# Designing an antibody Fv against an Actinomycetes transcriptional regulator

The target is a transcriptional regulator from Actinomycetes, or possibly one domain of it: MASARQISGPCQAWPEDGAFIREVLDRIGDKWTVLVVSTLSAGVLRYSDLQASIPGISQRMLTQTLKHLERDGLISRTAYAEVPPRVEYELTDLGRSLLEAVSAMADWAATHHREIAGNRAVSERTGVGRGRASAGAARE

The starting design, numbered sequentially along each chain, is: VH: EVQLLESGGGLVQPGGSLRLSCAASGFDFSYSPMHWVRQAPGKGLEWVSSILNAGSRTYYNYKVKGRFTISRDNSKNTLYLQMNSLRAEDTAVYYCARNLFIYLNIWGQGTMVTVSS VL: DIQMTQSPSSVSASVGDRVTITCRASQGIYSLLAWYQQKPGKAPKLLIYAASRLQSGVPSRFSGSGSGTDFTLTISSLQPEDFATYYCQQIFRRPSTFGQGTRLEIK

This is the structural model for those sequences.
């Protein structure tokens, strides 16, 4: 049994706040949220800077992520009256404090990615977790 | 492994120009913001310039703004620093560095720039 | 700009000593602080990130603590290879800034 199972989760440790804590965790556990926040650590950026700096993010996902971050007070949005109009995004102090958590998760991922990749390769050779006939896939 | 290798340093007269290069290997360069940090002889570390992974945004220390230009070529995994109108106070070892997210975890060995007459 | 002030500027110590170096930020930076070690003629090496987390490959005799404005790097039992200059860096706000350095010398 993994030792983590003897520890109550944050929702159980704070029953009054559990639903809110789960909602916050859903937001900050999203990879696009992590990437947008990390990119904004460099400073004030425009929408096009963010999109260019985050490979694979769609306009829909970036717009949605920025909306959620602004609503949660993690970023601020400033519109300047210029020709053409300029809109800039910046982390708030609360948003900057999230970089502590993001850094810890990023370090864990960077430290363990080869082991994870190795485990995935073993799983794919044995056919674990797939619906295909294991005789064809797992015996490769 | 992950490596950064600077080149292009040397001796130059005040008002002159140099271009520094930093060759990167062992990681996906196009996903990493990159930085130049310098250290004058016997002195501490000073941030010089940063560039986002796509090259869309650049940032400069006020002491070098207008004289230095950071750039990158992601197809060649190379970071550059064009230094113009060099001054004696620009004399330093110049390091390139990358961050994993926000901390500078990998540094090159540095290249020495000496500005004197 | 956030100023980072280290103390002491230098310290002389013997192998086996416990050494403490401090770093103070001119405003709160949460725990967004790194510590670097630099030996003469070499590039800086990341030791501690997020104020207290050890970088991979760094000996456990190094530890970091603090949050807000006051931060500490501790070497619990000094080894000959630990004689170097140590820098703190805040990464909370741009421009990211370094402390002026603390030189740790052999007594």
């Amino acid at each position: 049994m993994a030792s983590a199972r003897q520890i109550s989760g944050p929702c159980q440790a704070w029953p009054e706040d559990g639903a809110f804590i789960r909602e916050v965790l859903d937001r900050i556990g999203d990879k696009w949220t992590v990437l947008v926040v990390s990119t904004l650590s460099a400073g004030v950026l425009r929408y096009s800077d963010l999109q260019a700096s985050i490979p694979g993010i769609s306009q829909r996902m970036l717009t949605q992520t920025l909306k959620h971050l602004e609503r949660d007070g993690l970023i601020s949005r400033t519109a300047y009256a210029e020709v053409p109009p300029r809109v800039e995004y910046e982390l708030t102090d609360l948003g900057r404090s999230l970089l502590e958590a993001v850094s810890a998760m990023a370090d864990w991922a960077a430290t363990h990615h080869r082991e994870i990749a190795g485990n995935r390769a073993v799983s794919e050779r044995t056919g674990v977790g797939r619906g295909r006939a294991s005789a064809g896939a797992a015996r490769e | 492994e992950v490596q950064l290798l600077e080149s292009g340093g040397g001796l130059v007269q005040p008002g002159g120009s140099l271009r520094l290069s930093c060759a990167a290997s062992g990681f996906d360069f196009s996903y990493s913001p990159m930085h130049w940090v310098r250290q004058a002889p016997g002195k501490g570390l000073e941030w010089v310039s940063s560039i986002l992974n796509a090259g869309s945004r650049t940032y400069y220390n006020y002491k070098v703004k207008g004289r230095f230009t950071i750039s990158r070529d992601n197809s060649k995994n190379t970071l550059y620093l064009q230094m113009n109108s060099l001054r004696a106070e620009d004399t330093a070892v110049y390091y390139c560095a990358r961050n994993l997210f926000i901390y500078l975890n990998i540094w090159g060995q540095g290249t020495m720039v000496t500005v004197s007459s | 700009d956030i100023q980072m002030t280290q103390s002491p500027s230098s310290v002389s110590a013997s192998v086996g000593d416990r050494v403490t170096i401090t770093c103070r930020a001119s405003q709160g930076i949460y725990s967004l602080l790194a510590w670097y070690q630099q030996k003469p003629g070499k590039a800086p090496k990341l030791l501690i990130y997020a104020a207290s987390r050890l970088q991979s490959g760094v000996p456990s005799r190094f530890s970091g603590s603090g949050s807000g404005t006051d931060f500490t790097l501790t070497i619990s039992s000094l080894q000959p290879e630990d004689f170097a200059t140590y820098y703190c860096q805040q990464i909370f706000r741009r421009p990211s800034t370094f402390g002026q350095g603390t030189r740790l010398e052999i007594k």

All structures and binding outcomes here are computed predictions rather than measurements.

## VH Leu52Ile + VL Ser31Lys

Does the Leu52Ile + Ser31Lys variant hold onto the target as well as the starting design? Yes, and it is predicted to do better.

The starting design cannot be placed reliably on the target, whereas this variant can. VH Ile52, in CDR-H2, rests against target Leu45 and Asp49, and VL Lys31, in CDR-L1, lies against target Glu100. A branched hydrocarbon beside leucine and a positive charge near glutamate could each help. Both substitutions enter the parent sequence, the best design so far, on which the next step builds.

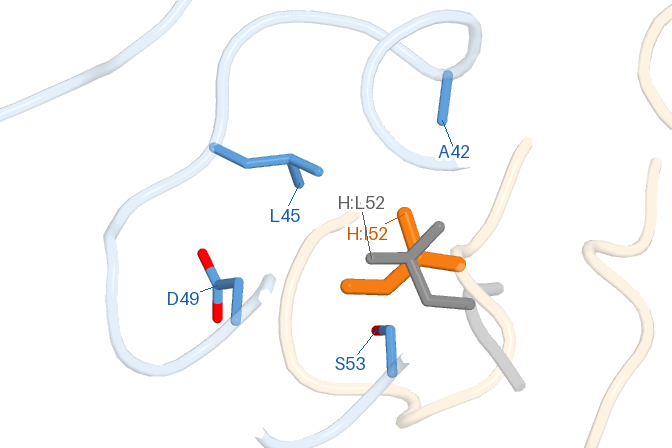
VH Leu52Ile is shown near target Leu45 and Asp49, with the old side chain gray, the new one orange and target residues blue. The close-ups each come from a single predicted structure, whose polar contacts are dashed; some don't hold up in repeat predictions, and the text doesn't count them.

## VH Ile52Val + VH Arg57Lys

Which better describes the Ile52Val + Arg57Lys variant, a stronger binder than the parent sequence or a weaker one? A weaker one, by prediction.

In the parent sequence, both residues touch target Leu45, and VH Arg57 forms a salt bridge with target Glu88. Shortening them together may loosen this patch, but the variant's placement is too uncertain to tell. The pair is dropped.

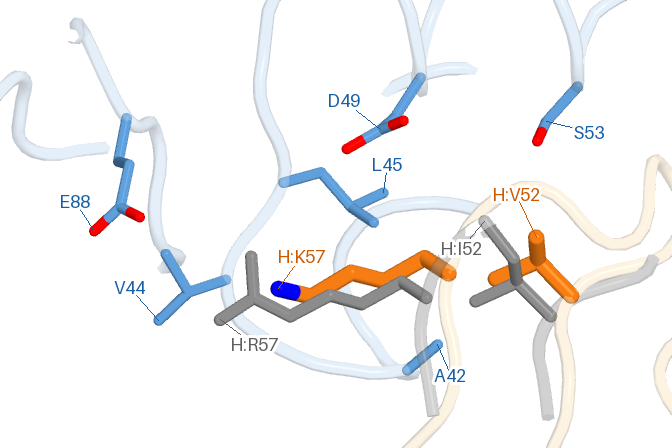
VH Ile52Val + Arg57Lys is shown with target Leu45, Asp49 and Glu88.

## VH Ser56Arg + VL Leu32Asn

Would the Ser56Arg + Leu32Asn variant bind more weakly or more strongly? Far more weakly, the model predicts.

VH Ser56 hydrogen-bonds to target Asp49, while VL Leu32 nestles among target Arg96, Leu99 and Glu100. Arginine may be too bulky for the first site, and asparagine too polar for the second. No dependable binding arrangement remains, and neither substitution is kept.

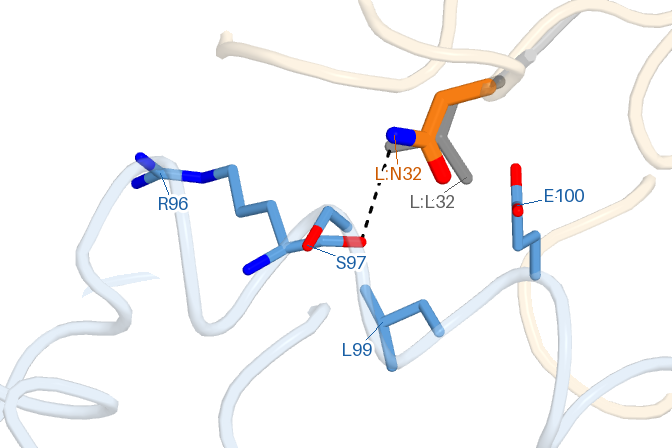
VL Leu32Asn appears beside target Arg96, Leu99 and Glu100.

## VH Ile102Leu + VL Tyr30Arg

Does Ile102Leu + Tyr30Arg strengthen the hold on the target? No, predicted binding gets much weaker.

VH Ile102 meets target Leu99 and VL Tyr30 meets target Ser97, along the same helix. Moving a branch and exchanging a ring for a charged chain may spoil that fit, though the variant has no trustworthy structure to inspect. The parent sequence stays.

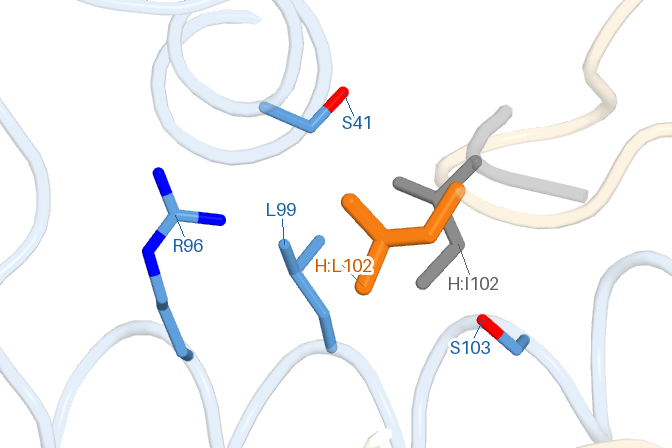
VH Ile102Leu appears near target Leu99 and Ser103.

## VH Ser56Asp + VH Tyr103Phe

What does Ser56Asp + Tyr103Phe do to binding? It is expected to weaken it.

Aspartate puts a negative charge where VH Ser56 bonds to target Asp49, so repulsion is plausible. Phenylalanine removes the hydroxyl from a ring that touches target Ser103. The model cannot settle on a complex, and both substitutions are discarded.

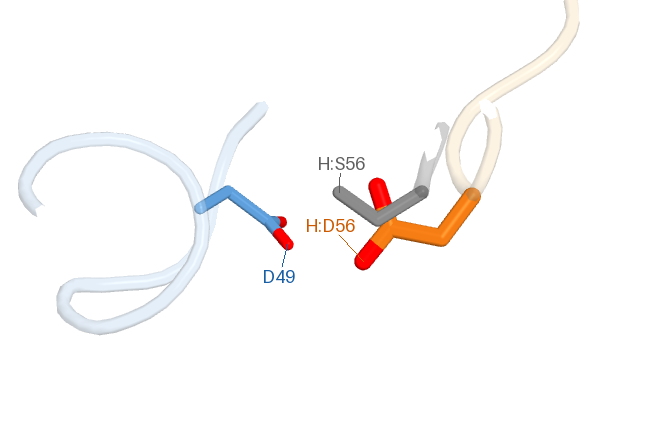
VH Ser56Asp is drawn with target Asp49.

## VH Asp28Thr + VH Tyr31Glu + VH Ile52Leu + VL Arg94Gln

Does a variant with these four substitutions hold on as well as before? Yes, about as well in the prediction.

VH position 28 stays off the target, and VH Glu31 touches target Pro55 as tyrosine does. VH Leu52 keeps target Leu45 but loses Asp49. VL Gln94 leans on target Ala42 without arginine's hydrogen bond to its backbone. CDR-H2 also loses polar links to target Ser53, Asp49 and Glu88, so the contacts do not explain the even result. The parent sequence is retained.

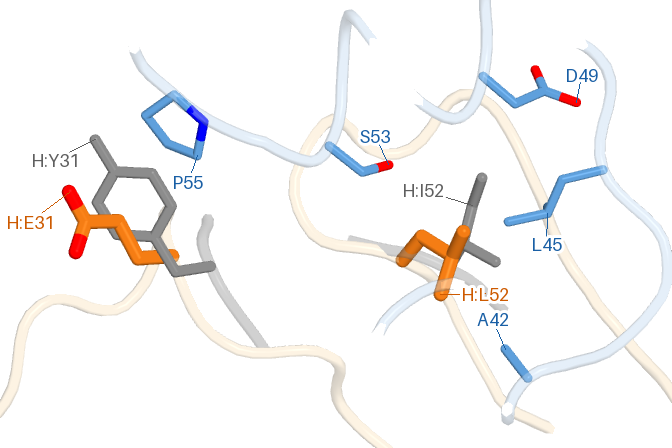
VH Ile52Leu + Tyr31Glu is shown with target Leu45, Asp49 and Pro55.

## VH Phe101Leu + VH Tyr103Lys + VL Arg93Lys

Is the Phe101Leu + Tyr103Lys + Arg93Lys variant a stronger binder or a weaker one? A stronger one, as modelled.

In CDR-H3, VH Lys103 trades tyrosine's contact with target Ser103 for a salt bridge to target Asp107. VH Leu101 keeps target Ser38 and Val102 and reaches Ser103 instead of Ala106. VL Lys93 preserves the salt bridge to target Asp93, and VH Ala54 now meets target Ser53. The new charge pair is a plausible contributor, though never tested alone. All three substitutions carry forward.

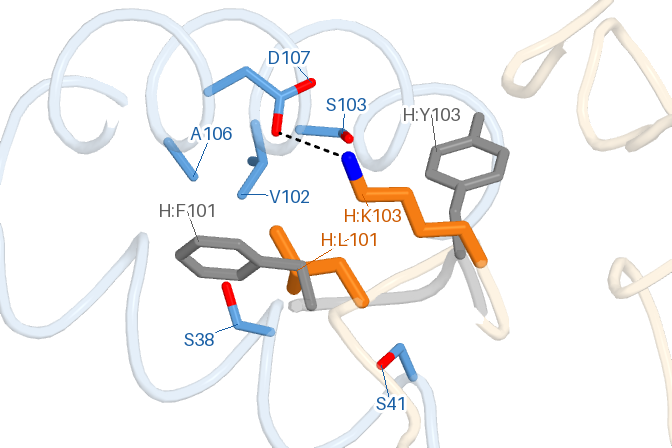
VH Phe101Leu + Tyr103Lys appears with target Ser38, Val102, Ser103 and Asp107.

## VL Phe92Arg + VL Lys93His

Would Phe92Arg + Lys93His make binding weaker or stronger? Much weaker, according to the prediction.

VL Phe92 lies against target Asp93 and Arg96. Arginine keeps this position's backbone hydrogen bond to target Arg96 and forms a salt bridge with Asp93, but brings its positive charge close to Arg96. VL His93 loses lysine's salt bridge. Repulsion and that loss probably outweigh the new pairing, and neither substitution stays.

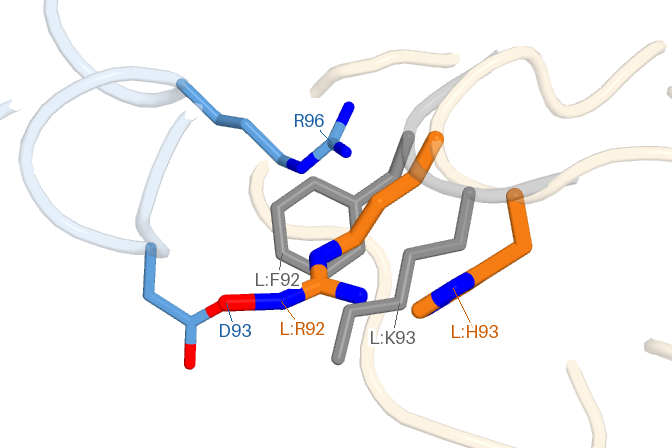
VL Phe92Arg + Lys93His is drawn with target Asp93 and Arg96.

## VL Tyr30Lys + VL Tyr49Asn

Does Tyr30Lys + Tyr49Asn tighten the hold? No, computed binding stays roughly where it is.

VL Lys30 keeps target Ser97 but gives up Asp93. In the framework, VL Asn49 retains tyrosine's hydrogen bond to target Asp107 and adds one to Ser103, while VL Arg53 takes over the packing against Asp107. Gains and losses seem to cancel, and the parent sequence stands.

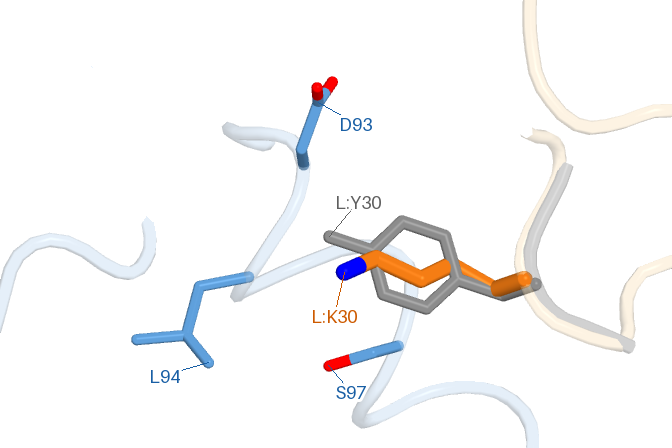
VL Tyr30Lys appears near target Asp93 and Ser97.

## VH Ile52Val + VL Ile91Val

What does Ile52Val + Ile91Val do to binding? It strengthens it in the model.

VH Val52 touches target Ala42 and Leu45 rather than Leu45 and Asp49. VL Val91 makes a backbone hydrogen bond to target Arg96, which isoleucine only grazes. Nearby VH contacts shift toward target Ala42 and Val44 and away from Ala52 and Ser53, although VH Arg57 nears the like-charged target Arg86. Both substitutions are kept. VH Val52 fares worse in its earlier pairing, so its surroundings appear to matter.

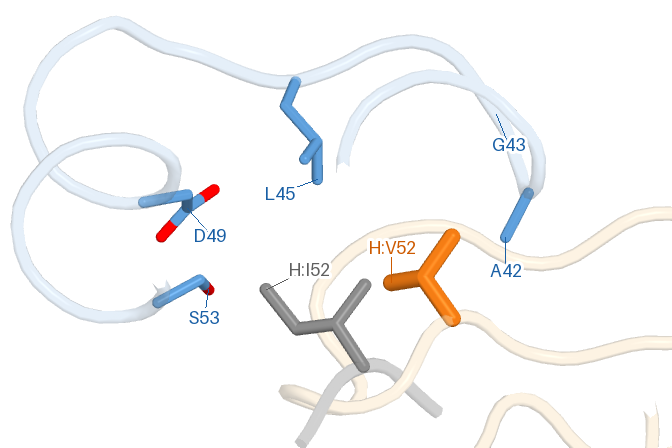
VH Ile52Val is shown with target Ala42, Leu45 and Asp49.

## VH Asn53Ser + VH Ser56His

Does the Asn53Ser + Ser56His variant still hold on as well? No, it is predicted to hold less well.

VH Ser53 loses asparagine's faint contact with target Ser53. VH His56 keeps the hydrogen bond to target Asp49 and adds packing there, so the contacts offer little explanation. The pair is set aside.

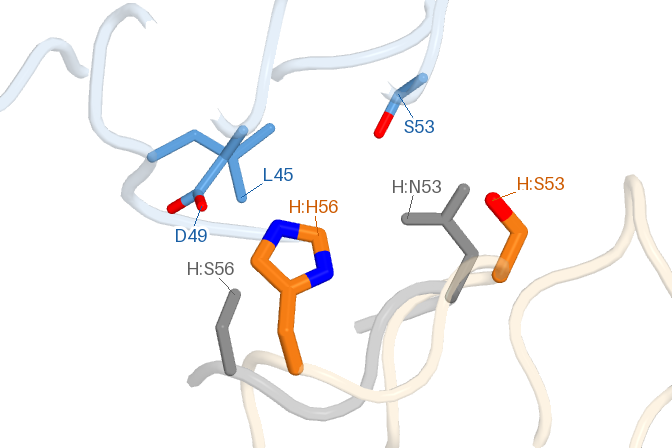
VH Asn53Ser + Ser56His appears with target Asp49 and Ser53.

## VH Val52Gly + VH Leu101Tyr

Which describes the Val52Gly + Leu101Tyr variant, stronger or weaker? Far weaker, by prediction.

With no side chain, VH Gly52 loses target Leu45 and scarcely reaches Ala42. VH Tyr101 adds target Val102 and Ala106 to leucine's current partners, Ser38 and Ser103. Glycine may leave a gap and loosen its loop, or the larger polar ring may fit poorly. Neither is adopted.

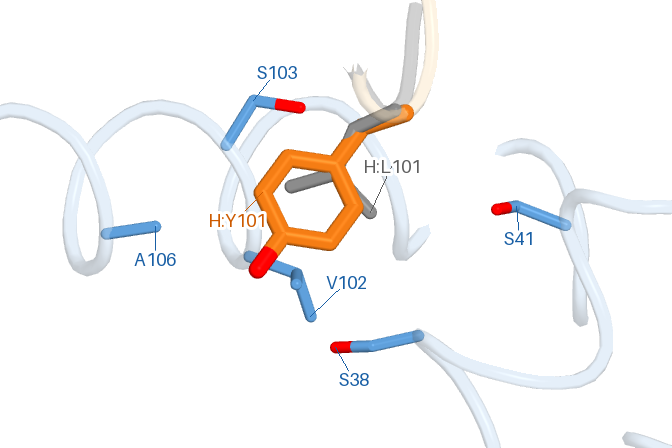
VH Leu101Tyr is drawn among target Ser38, Val102, Ser103 and Ala106.

## VH Pro33Asn + VH Ser56Thr

Would the Pro33Asn + Ser56Thr variant bind more weakly or more strongly? More strongly, the model suggests.

VH Thr56 keeps a small hydroxyl side chain bonded to target Asp49, while VH Asn33 has less contact with target Ala42 than proline does. VH Asn53 gains a hydrogen bond to the backbone of target Ser53, and VH Ala54 meets target Ala52, as VH Val52 leaves target Ala42 and Leu45. CDR-H2 may simply be better seated. Both substitutions join the parent sequence.

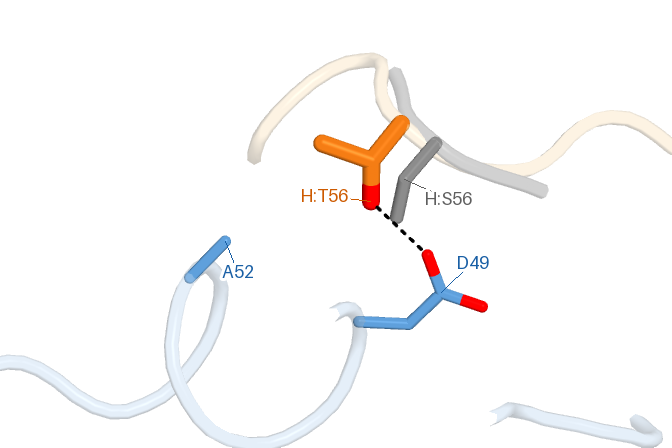
VH Ser56Thr is shown near target Asp49 and Ala52, with the old binder overlaid on the new pose.

## VH Asn105Asp + VL Ser96Gly

Does Asn105Asp + Ser96Gly strengthen the hold? No, predicted binding is about the same.

Neither position has lasting contact with the target before or after, which fits the result. A salt bridge between VL Lys31 and target Glu100 disappears at no evident cost. The parent sequence is unchanged.

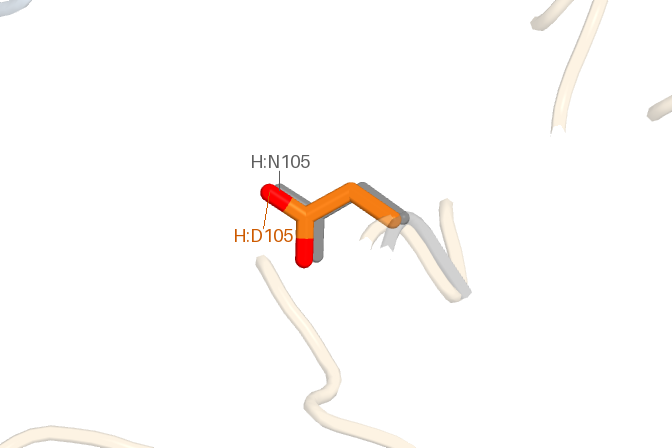
VH Asn105Asp is shown with no target residue close enough to draw.

## VH Arg57Lys + VH Thr58Ser + VH Leu100Asp + VL Arg94Gln

What do these four substitutions do to binding? They are predicted to strengthen it.

VL Gln94 replaces arginine's glancing contacts with a hydrogen bond to the backbone of target Ala42. VH Lys57 stays against target Leu45, VH position 58 remains off the target, and VH Ala54 regains target Ser53. VH Asp100, replacing an unengaged leucine, sits near the like-charged target Asp107, an apparent drawback. The new bond may help, but this step isolates no substitution. All four carry forward.

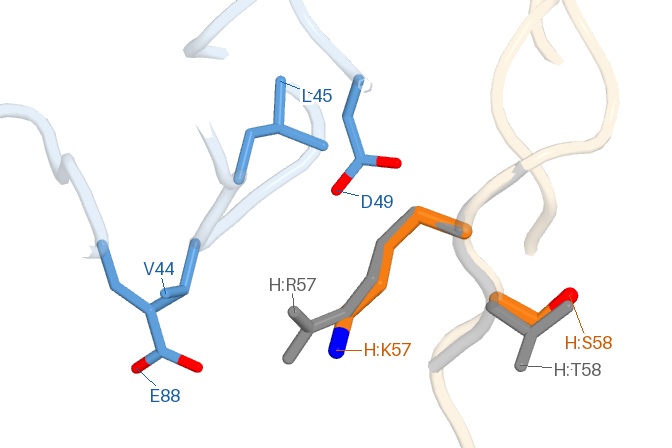
VH Arg57Lys + Thr58Ser appears with target Val44, Leu45 and Glu88.

## VH Leu101Met + VL Leu32Arg + VL Tyr49His

Does the Leu101Met + Leu32Arg + Tyr49His variant hold on as well as before? No, its modelled hold is weaker.

VH Met101 reaches target Ala106 but abandons Ser38, Val102 and Ser103. VL Arg32 meets target Leu99 instead of Arg96, and VL Lys93 moves close to that arginine's like charge. VL His49 bonds to target Asp107 without tyrosine's packing. Poorer fit along the helix is a likely cause, and the parent sequence stays.

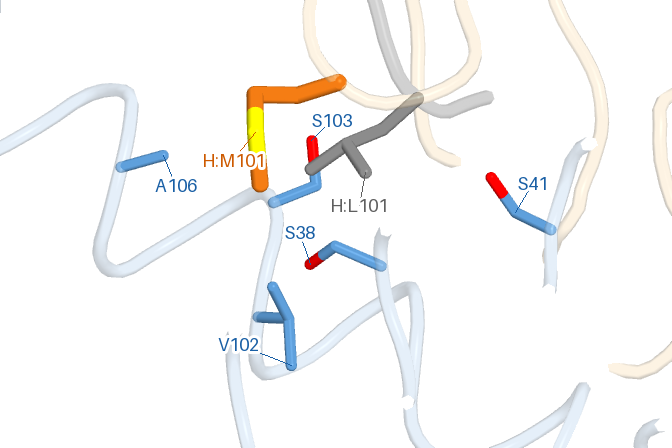
VH Leu101Met is drawn with target Ser38, Val102, Ser103 and Ala106.

## VH Ile102Gly + VL Tyr30Thr + VL Arg53Val + VL Phe92Tyr

Do these four substitutions give a stronger binder or a weaker one? A weaker one, as computed.

VH Gly102 loses target Leu99 and Ser103, VL Thr30 loses target Asp93, and VL Val53 loses target Ala104. VL Tyr92 adds a hydrogen bond to target Asp93, but this and gains elsewhere apparently cannot replace the missing packing. None of the four is kept.

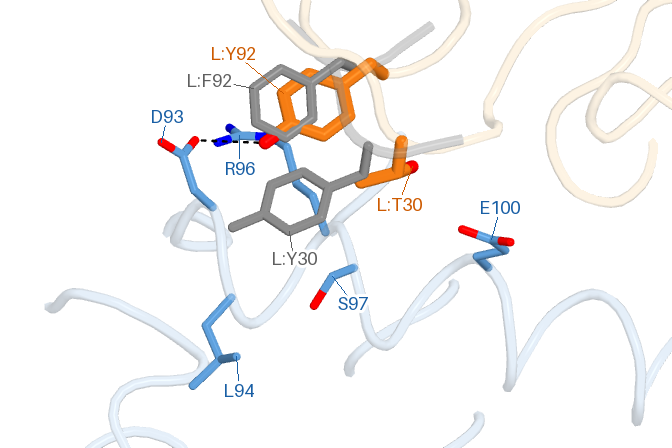
VL Phe92Tyr + Tyr30Thr appears near target Asp93, Arg96 and Ser97.

## The resulting design and what the target wants

The best design comes from the VH Arg57Lys + VH Thr58Ser + VH Leu100Asp + VL Arg94Gln step. It has a confidently modelled interface and is predicted to bind far better than the start: VH: EVQLLESGGGLVQPGGSLRLSCAASGFDFSYSNMHWVRQAPGKGLEWVSSIVNAGTKSYYNYKVKGRFTISRDNSKNTLYLQMNSLRAEDTAVYYCARNDLIKLNIWGQGTMVTVSS VL: DIQMTQSPSSVSASVGDRVTITCRASQGIYKLLAWYQQKPGKAPKLLIYAASRLQSGVPSRFSGSGSGTDFTLTISSLQPEDFATYYCQQVFKQPSTFGQGTRLEIK

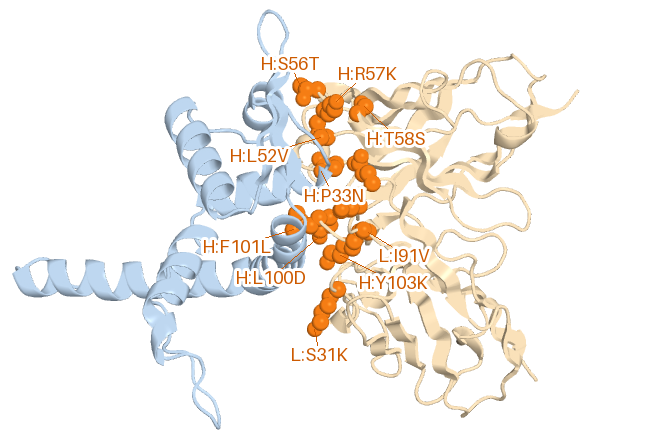
The whole final complex has the target in pale blue, the binder in pale orange and side chains that differ from the start as orange spheres.

Because the substitutions always come in groups, preferences at single positions are inferences. Along the target helix from Asp93 to Asp107, the predictions favor a hydrophobic middle flanked by positive charges. VH Leu101, VH Ile102, VL Leu32 and VL Phe92 supply the packing. VL Lys93 pairs with target Asp93, VL Lys31 lies against target Glu100, and VH Lys103 and VL Tyr49 engage target Asp107.

On the neighboring patch, they favor a small hydroxyl side chain at VH 56 for target Asp49, asparagine at VH 53 for target Ser53, and a hydrogen-bond donor at VL 94 for the backbone of target Ala42. VH Lys57 and VH Tyr59 cover target Ala42 through Leu45. VH 52 accepts several aliphatic residues, depending on context.

The predictions argue against glycine at VH 52 or 102, bulky or acidic residues at VH 56, polar or charged replacements for VL Leu32, and arginine at VL 92 beside target Arg96. They also favor retesting substitutions as the interface changes: VH Val52 and Lys57 lower predicted binding together early on, yet both belong to the best design.